# A nanobody against a bacterial DUF3052 protein

A proline sits near the end of a helix in this bacterial DUF3052 domain-containing protein. Its nonpolar ring lies between a leucine and a threonine, with charged side chains farther out. This patch is the target for a 121-residue nanobody.

Target sequence: MPKPAGYSGKPLWQKLGLKPGMSCLPLNSPGPYQALVDGAQDIDFVEKGPADLVHLFCPLRADLEAGIGPALAHVSPGGMLWVSWPKKSSALFRDLTEDMLREIILPTGWVDVKVCAVDSDWSGLKFLRRKTR

Starting nanobody: EVQLVESGGGLVQPGGSLRLSCAASGSTSGVNLKAWYRQAPGKGRELVAGIYRSGFKLYADSVKGRFTISRDNAKNTLYLQMNSLRPEDTAVYYCAFIFVPKRTWGVIEYWGQGTLVTVSS

Computed backbone of the complex, before any changes:
Amino acid sequence: MPKPAGYSGKPLWQKLGLKPGMSCLPLNSPGPYQALVDGAQDIDFVEKGPADLVHLFCPLRADLEAGIGPALAHVSPGGMLWVSWPKKSSALFRDLTEDMLREIILPTGWVDVKVCAVDSDWSGLKFLRRKTR
Amino acid sequence: EVQLVESGGGLVQPGGSLRLSCAASGSTSGVNLKAWYRQAPGKGRELVAGIYRSGFKLYADSVKGRFTISRDNAKNTLYLQMNSLRPEDTAVYYCAFIFVPKRTWGVIEYWGQGTLVTVSS
């Protein structure tokens, strides 16, 4: 089972905001997503949207550019998007930085609200739709 | 400062086509996304299509395969070719040039005044 990573020591499912009754769509997960969120109860893991939580994993900037449109389209009204990218300290790191997530995603009308570590190799950043009329 | 002026809207029958243009004035270097949004009556604005500085394009699922975004950097102009139009495409279409400045807490958005597209028989 993956250990919690980051400052709080809380399990990942809690950091992500998974709650009973939610649907969850992982996209491009590097391994078994349900193992990452072990301990979450009553989650409907789906293979296509709409979903209350969509979690997109992007090894490269090009993966984010190609994946962001489809990922946003899968999020249910009122839902959340998590985007994960490799930590700079990870051997998996190539070119995708946290600032680039903002460069690519903020213009679409979504805003970043929370960062957390997903595991020792991956960071995550939470986005919500901007609440403007 | 950037000013944006849309043109090309109008009334068209279902199945028809329109080409929207957005002429930009001012400095547009550093724009992260050049985009078309639309807003139907009583609804929020939604992203229709965008083109990143890199040239990568994104589309809303509802328009993919029917709409094509393009740009002419020399003329500082953004285009939206809309084919196979449907009544649900009826909206005011807005051009937006969006910057994400480094080391700040948000975005800078430049918007046009909009151009109306009505798809009706």

Every structure and outcome here comes from computation, with nothing measured at the bench. Residues are numbered sequentially along each chain, without an antibody numbering scheme. Each design makes one change to the template, meaning the best design so far.

## CDR3 and the charged rim

The first change is V107L, at a binder valine that rests against target L106. The prediction is that it makes the binder less potent than the template. Leucine still meets L106 and finds no new partner, so its extra carbon may simply fit less well.

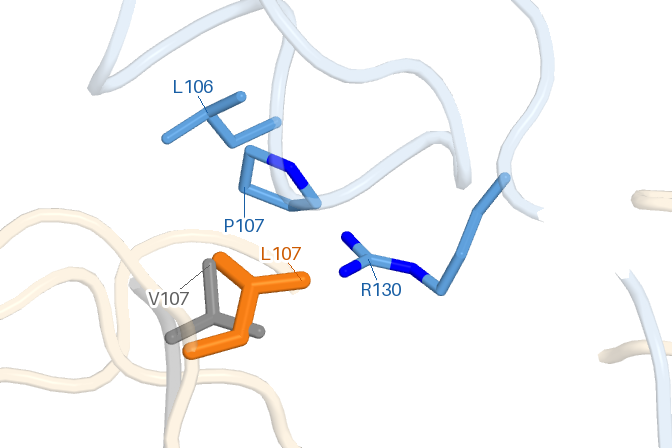
V107L is shown with the old side chain in gray, the new one in orange, and target L106, P107 and R130 in blue. The close-ups each come from a single predicted structure, whose polar contacts are dashed; the discussion ignores those that don't recur across predictions.

E109D shortens a binder glutamate that forms a salt bridge with target R130. Computed against the template, the outcome is positive for binding, and D109 is carried forward. The aspartate has no lasting partner on the target. Elsewhere, binder K102 now meets target E103, and binder W105 meets target D99 and R102. Binder Y37 loses its hydrogen bond to the backbone of target P107, and binder V100 leaves E103. Giving up the salt bridge may let CDR3 settle more favorably along the helix.

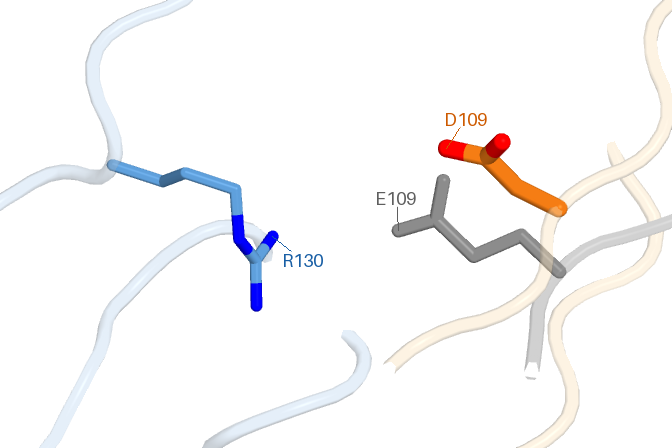
E109D is shown beside target R130.

K102R replaces a binder lysine that lies against target E103 and forms a salt bridge with it. In the model, this leaves the complex about as stable as before, so the template keeps lysine. Arginine retains the salt bridge without the packing, while binder L33 gains contact with target T108. Either positive side chain seems to serve.

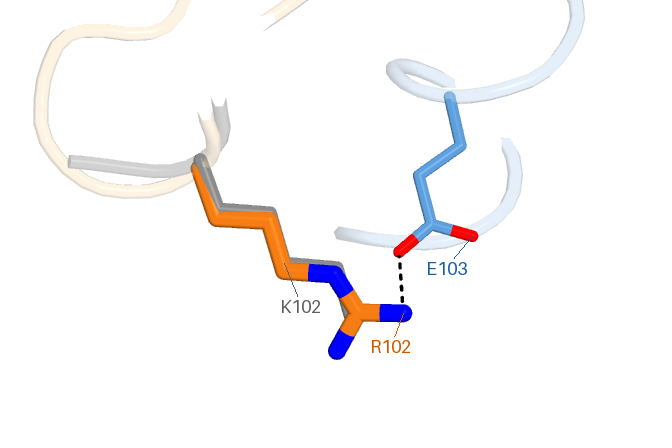
Binder change K102R is shown beside target E103.

## Around target I104, L106 and P107

Y52L changes a CDR2 tyrosine that leans on target I104 and hydrogen-bonds to its backbone. It greatly weakens predicted binding, and the nanobody can no longer be placed reliably. Leucine is hydrophobic but has neither the flat ring nor the hydroxyl, and either loss could matter.

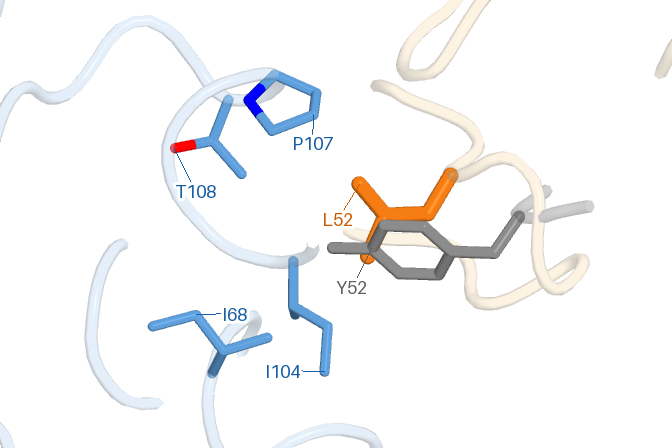
Y52L is shown with target I68, I104, P107 and T108.

Let's talk about I98M, at a CDR3 isoleucine that sits against target P107. It is predicted to hurt binding badly. No dependable arrangement of the complex emerges, but a plausible reading is that flexible methionine supports the proline less well than compact, branched isoleucine.

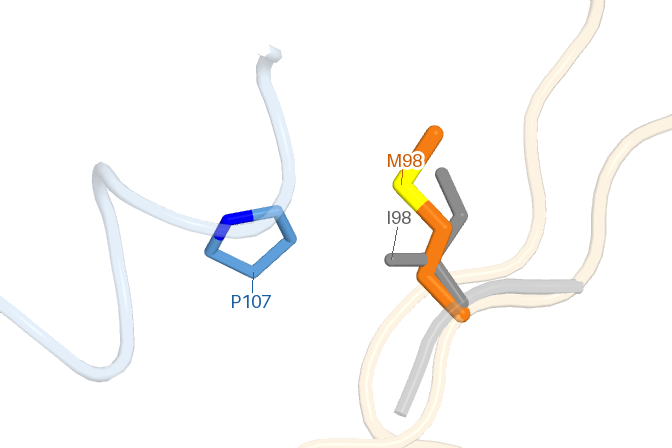
I98M is laid onto the template's pose beside target P107.

V100G removes a CDR3 side chain that touches target L106 and P107. The model suggests a far less potent binder, with an uncertain position on the target. Glycine probably leaves a gap over these nonpolar residues and may also loosen the loop.

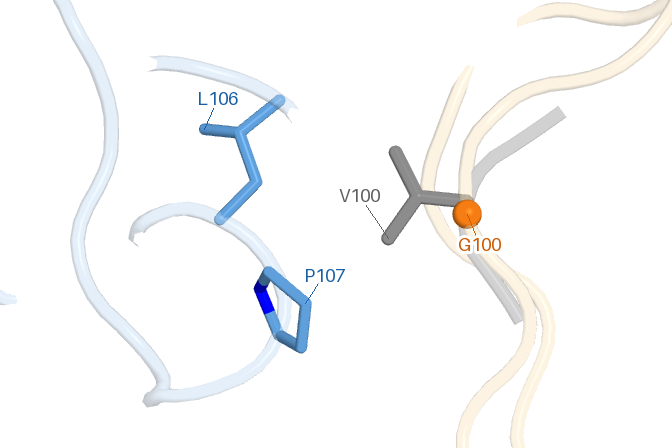
V100G is overlaid on the template's pose with target L106 and P107.

V100A trims the same valine, over target L106 and P107, to a methyl group. The computed outcome is strongly negative for binding, again without a trustworthy pose. A methyl is apparently too little to stand in for valine's branches.

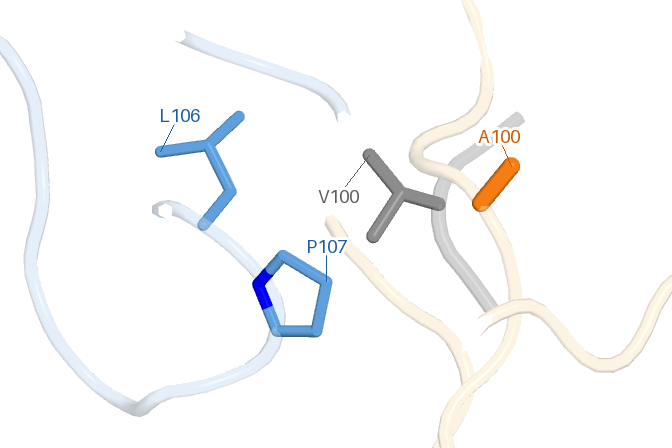
V100A is laid onto the template's pose with target L106 and P107.

I98T puts threonine in place of the binder isoleucine that meets target P107. The predicted result is a much less stable complex. Threonine still touches the proline, binder Y37 regains its hydrogen bond to that residue's backbone, and binder V100 returns to target E103. However, binder K102 loses its hold on E103, and binder W105 leaves target D99. Together with the methionine result, this suggests that position 98 needs both isoleucine's shape and its nonpolar bulk.

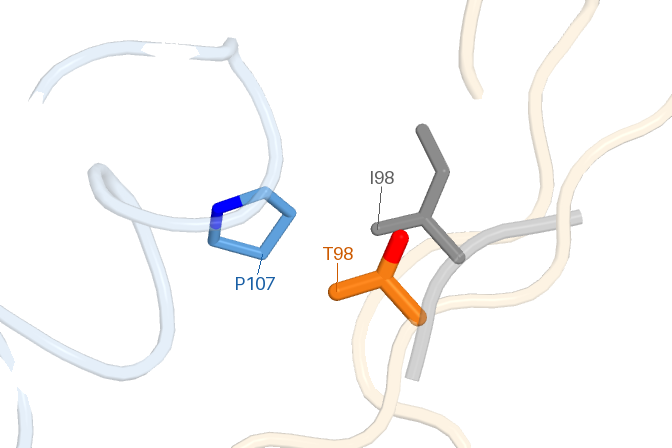
I98T is shown beside target P107.

V100Y brings an aromatic ring to the spot where the binder's valine covers target L106 and P107. It sharply weakens modelled binding and leaves the placement unresolved. Since smaller residues also fare badly, the space seems sized for something close to valine.

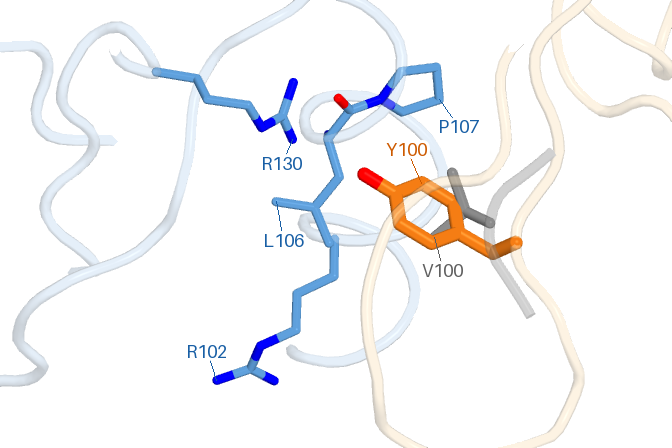
V100Y is overlaid on the template's pose with target R102, L106, P107 and R130.

## CDR2 and the helix carrying target E65

Consider S54R, at a binder serine that only grazes target E65. It is predicted to help binding, and R54 joins the template. Arginine forms a salt bridge with E65 and lies against target R61. That brings like charges close together, but the salt bridge and added packing appear to outweigh the repulsion.

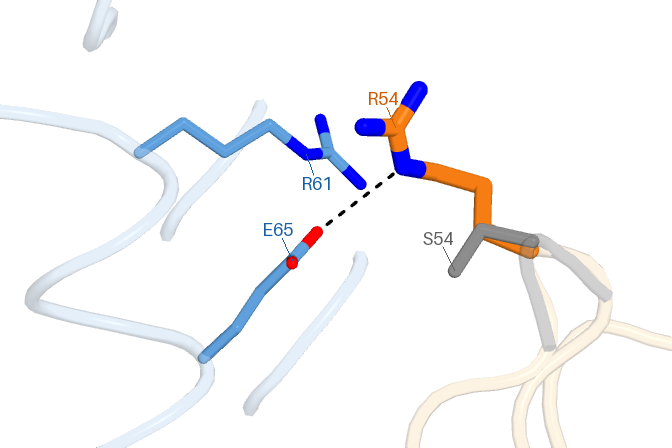
S54R is shown with target R61 and E65.

Y52E swaps in an acid for the binder tyrosine that contacts target I104 and bonds to its backbone. The binder is expected to be far less potent than the template, and its pose is uncertain. A charged glutamate cannot donate a hydrogen bond as tyrosine can, and it is probably costly to bury beside isoleucine.

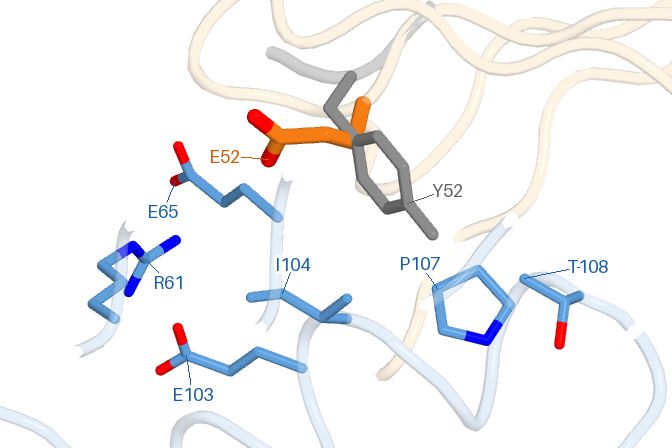
Y52E is laid onto the template's pose among target R61, E65, E103, I104, P107 and T108.

L58V shortens a CDR2 leucine that brushes target G69 and T108. Against the template, the computed effect on binding is strongly negative. Valine makes no persistent contact with the target, though losing so light a touch does not explain so large a drop.

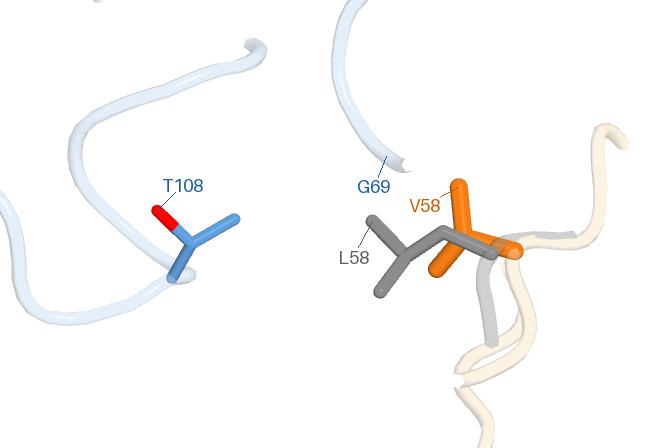
L58V is shown with target G69 and T108.

F56Y adds a hydroxyl to the binder phenylalanine that spans target E65 and I104. The change destabilizes the modelled complex. Tyrosine stays against E65 but loses I104, perhaps because accommodating the polar tip draws the ring away from its nonpolar partner.

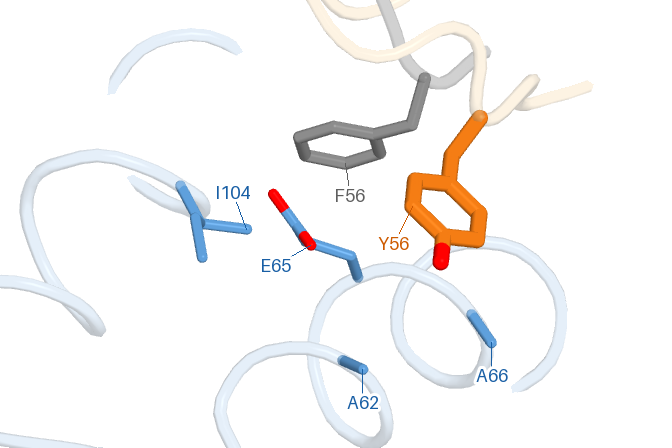
F56Y is shown with target A62, E65, A66 and I104.

## CDR1 and CDR3 along the proline's helix

L33I moves the branch point of a CDR1 leucine that lies over target P107 and T108. It greatly weakens predicted binding, and no reliable pose results. The side chains are the same size, so shape is the likely issue, either at the interface or within the nanobody.

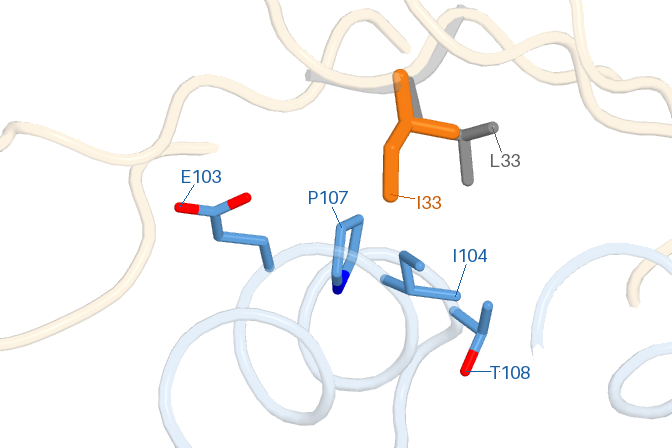
L33I is overlaid on the template's pose with target E103, I104, P107 and T108.

Now take W105Y, at a CDR3 tryptophan that stretches across target D99, R102, E103 and L106. In the prediction, it hurts binding. Tyrosine keeps D99 and R102 and adds a hydrogen bond to D99, but gives up E103 and L106. Binder R54 gains packing against target E65, while binder V107 loses target R130. The larger ring's coverage seems worth more than the new hydrogen bond.

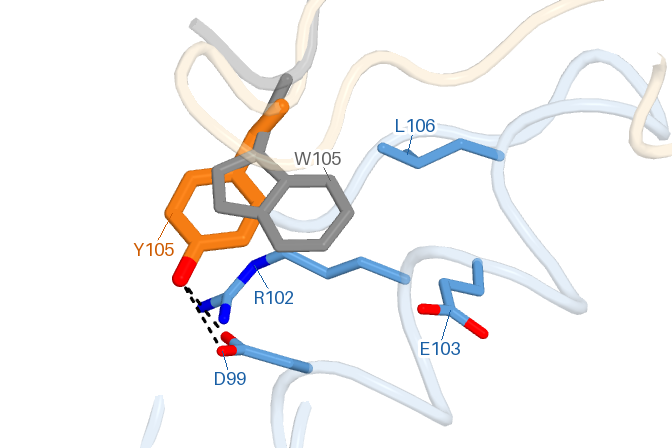
W105Y is shown with target D99, R102, E103 and L106.

Y52V puts a small, branched residue where the binder's tyrosine touches target I104 and bonds to its backbone. Modelling points to a much less potent binder, with no well-defined placement. Like leucine and glutamate, valine lacks the pairing of ring and hydroxyl that this position appears to need.

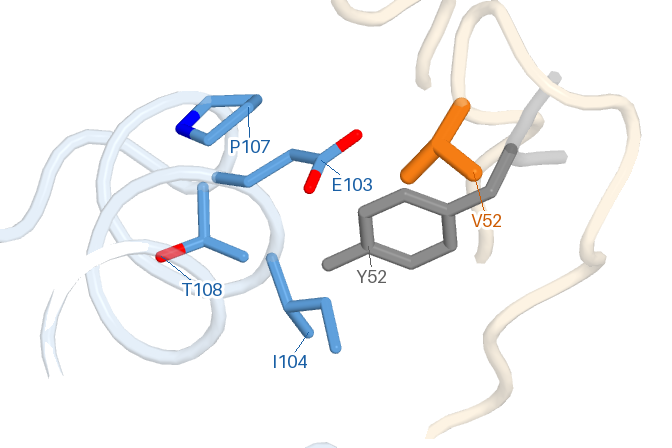
Y52V is shown with target E103, I104, P107 and T108.

V107F enlarges the binder valine that, in the current template, contacts target L106 and R130. The computed outcome is heavily negative for binding, and the geometry of the complex is in doubt. With leucine unfavorable on the earlier template and phenylalanine much more so here, crowding is a reasonable inference.

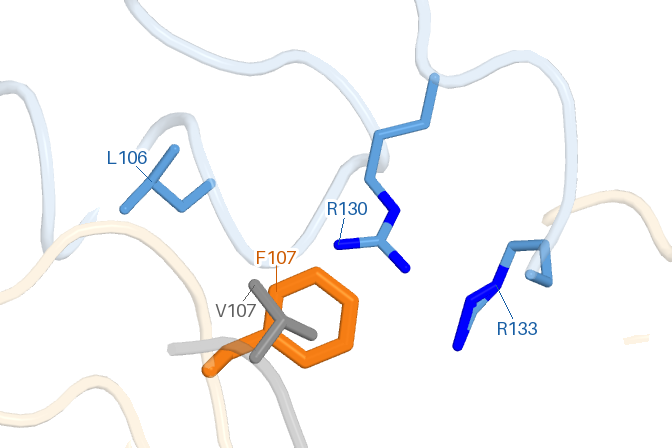
V107F is shown with target L106, R130 and R133.

L33G strips away the binder side chain that covers target P107 and T108. The predicted complex is strongly destabilized. The nanobody adopts a different pose, in which glycine keeps no consistent contact with the target. Given the isoleucine result too, leucine's particular shape probably helps to seat the binder.

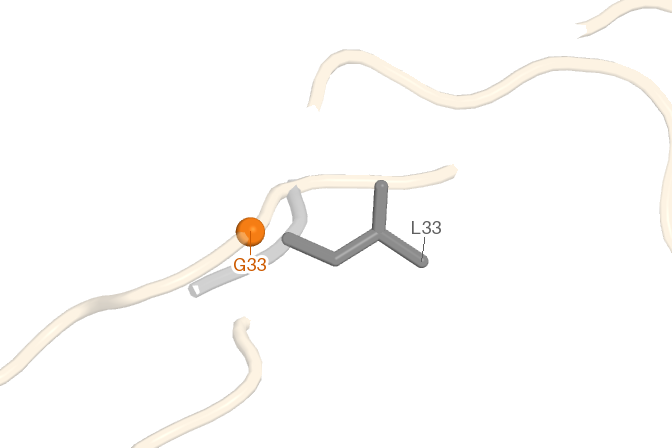
L33G is shown with the template binder laid onto the new pose.

## The whole interface

The best design carries E109D and S54R. Its predicted binding is far better than that of the starting nanobody, and its interface is modelled with confidence.

Final sequence: EVQLVESGGGLVQPGGSLRLSCAASGSTSGVNLKAWYRQAPGKGRELVAGIYRRGFKLYADSVKGRFTISRDNAKNTLYLQMNSLRPEDTAVYYCAFIFVPKRTWGVIDYWGQGTLVTVSS

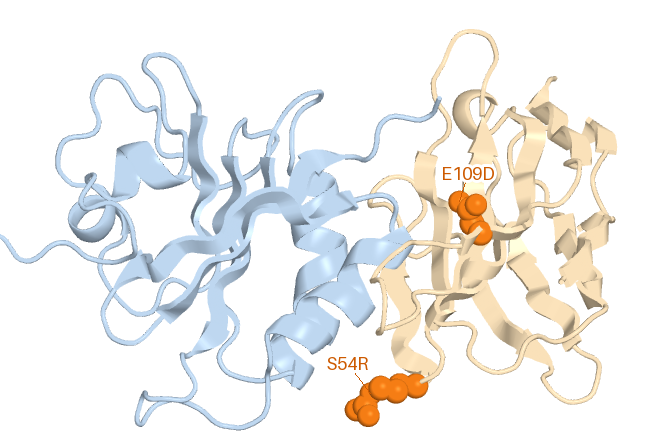
The final complex is shown with the target in pale blue, the binder in pale orange, and the side chains changed by E109D and S54R as orange spheres.

The predictions favor a closely fitted nonpolar cradle around target L106, P107 and T108. On the binder, that means leucine at 33, isoleucine at 98, and valine at 100 and 107. Aromatic binder residues extend the contact: Y52 hydrogen-bonds to the backbone of target I104, F56 spans target I104 and E65, and W105 covers the helix face from target D99 to L106. Leucine is also favored at binder position 58, for reasons its contacts leave unclear.

The predicted gains lie at the charged rim. Arginine at binder position 54 reaches target E65, aspartate is preferred at 109 despite the lost salt bridge, and 102 accepts lysine or arginine. Around the proline, the predictions argue against shrinking, enlarging or rebranching the nonpolar side chains, and against trading broad packing for a polar group.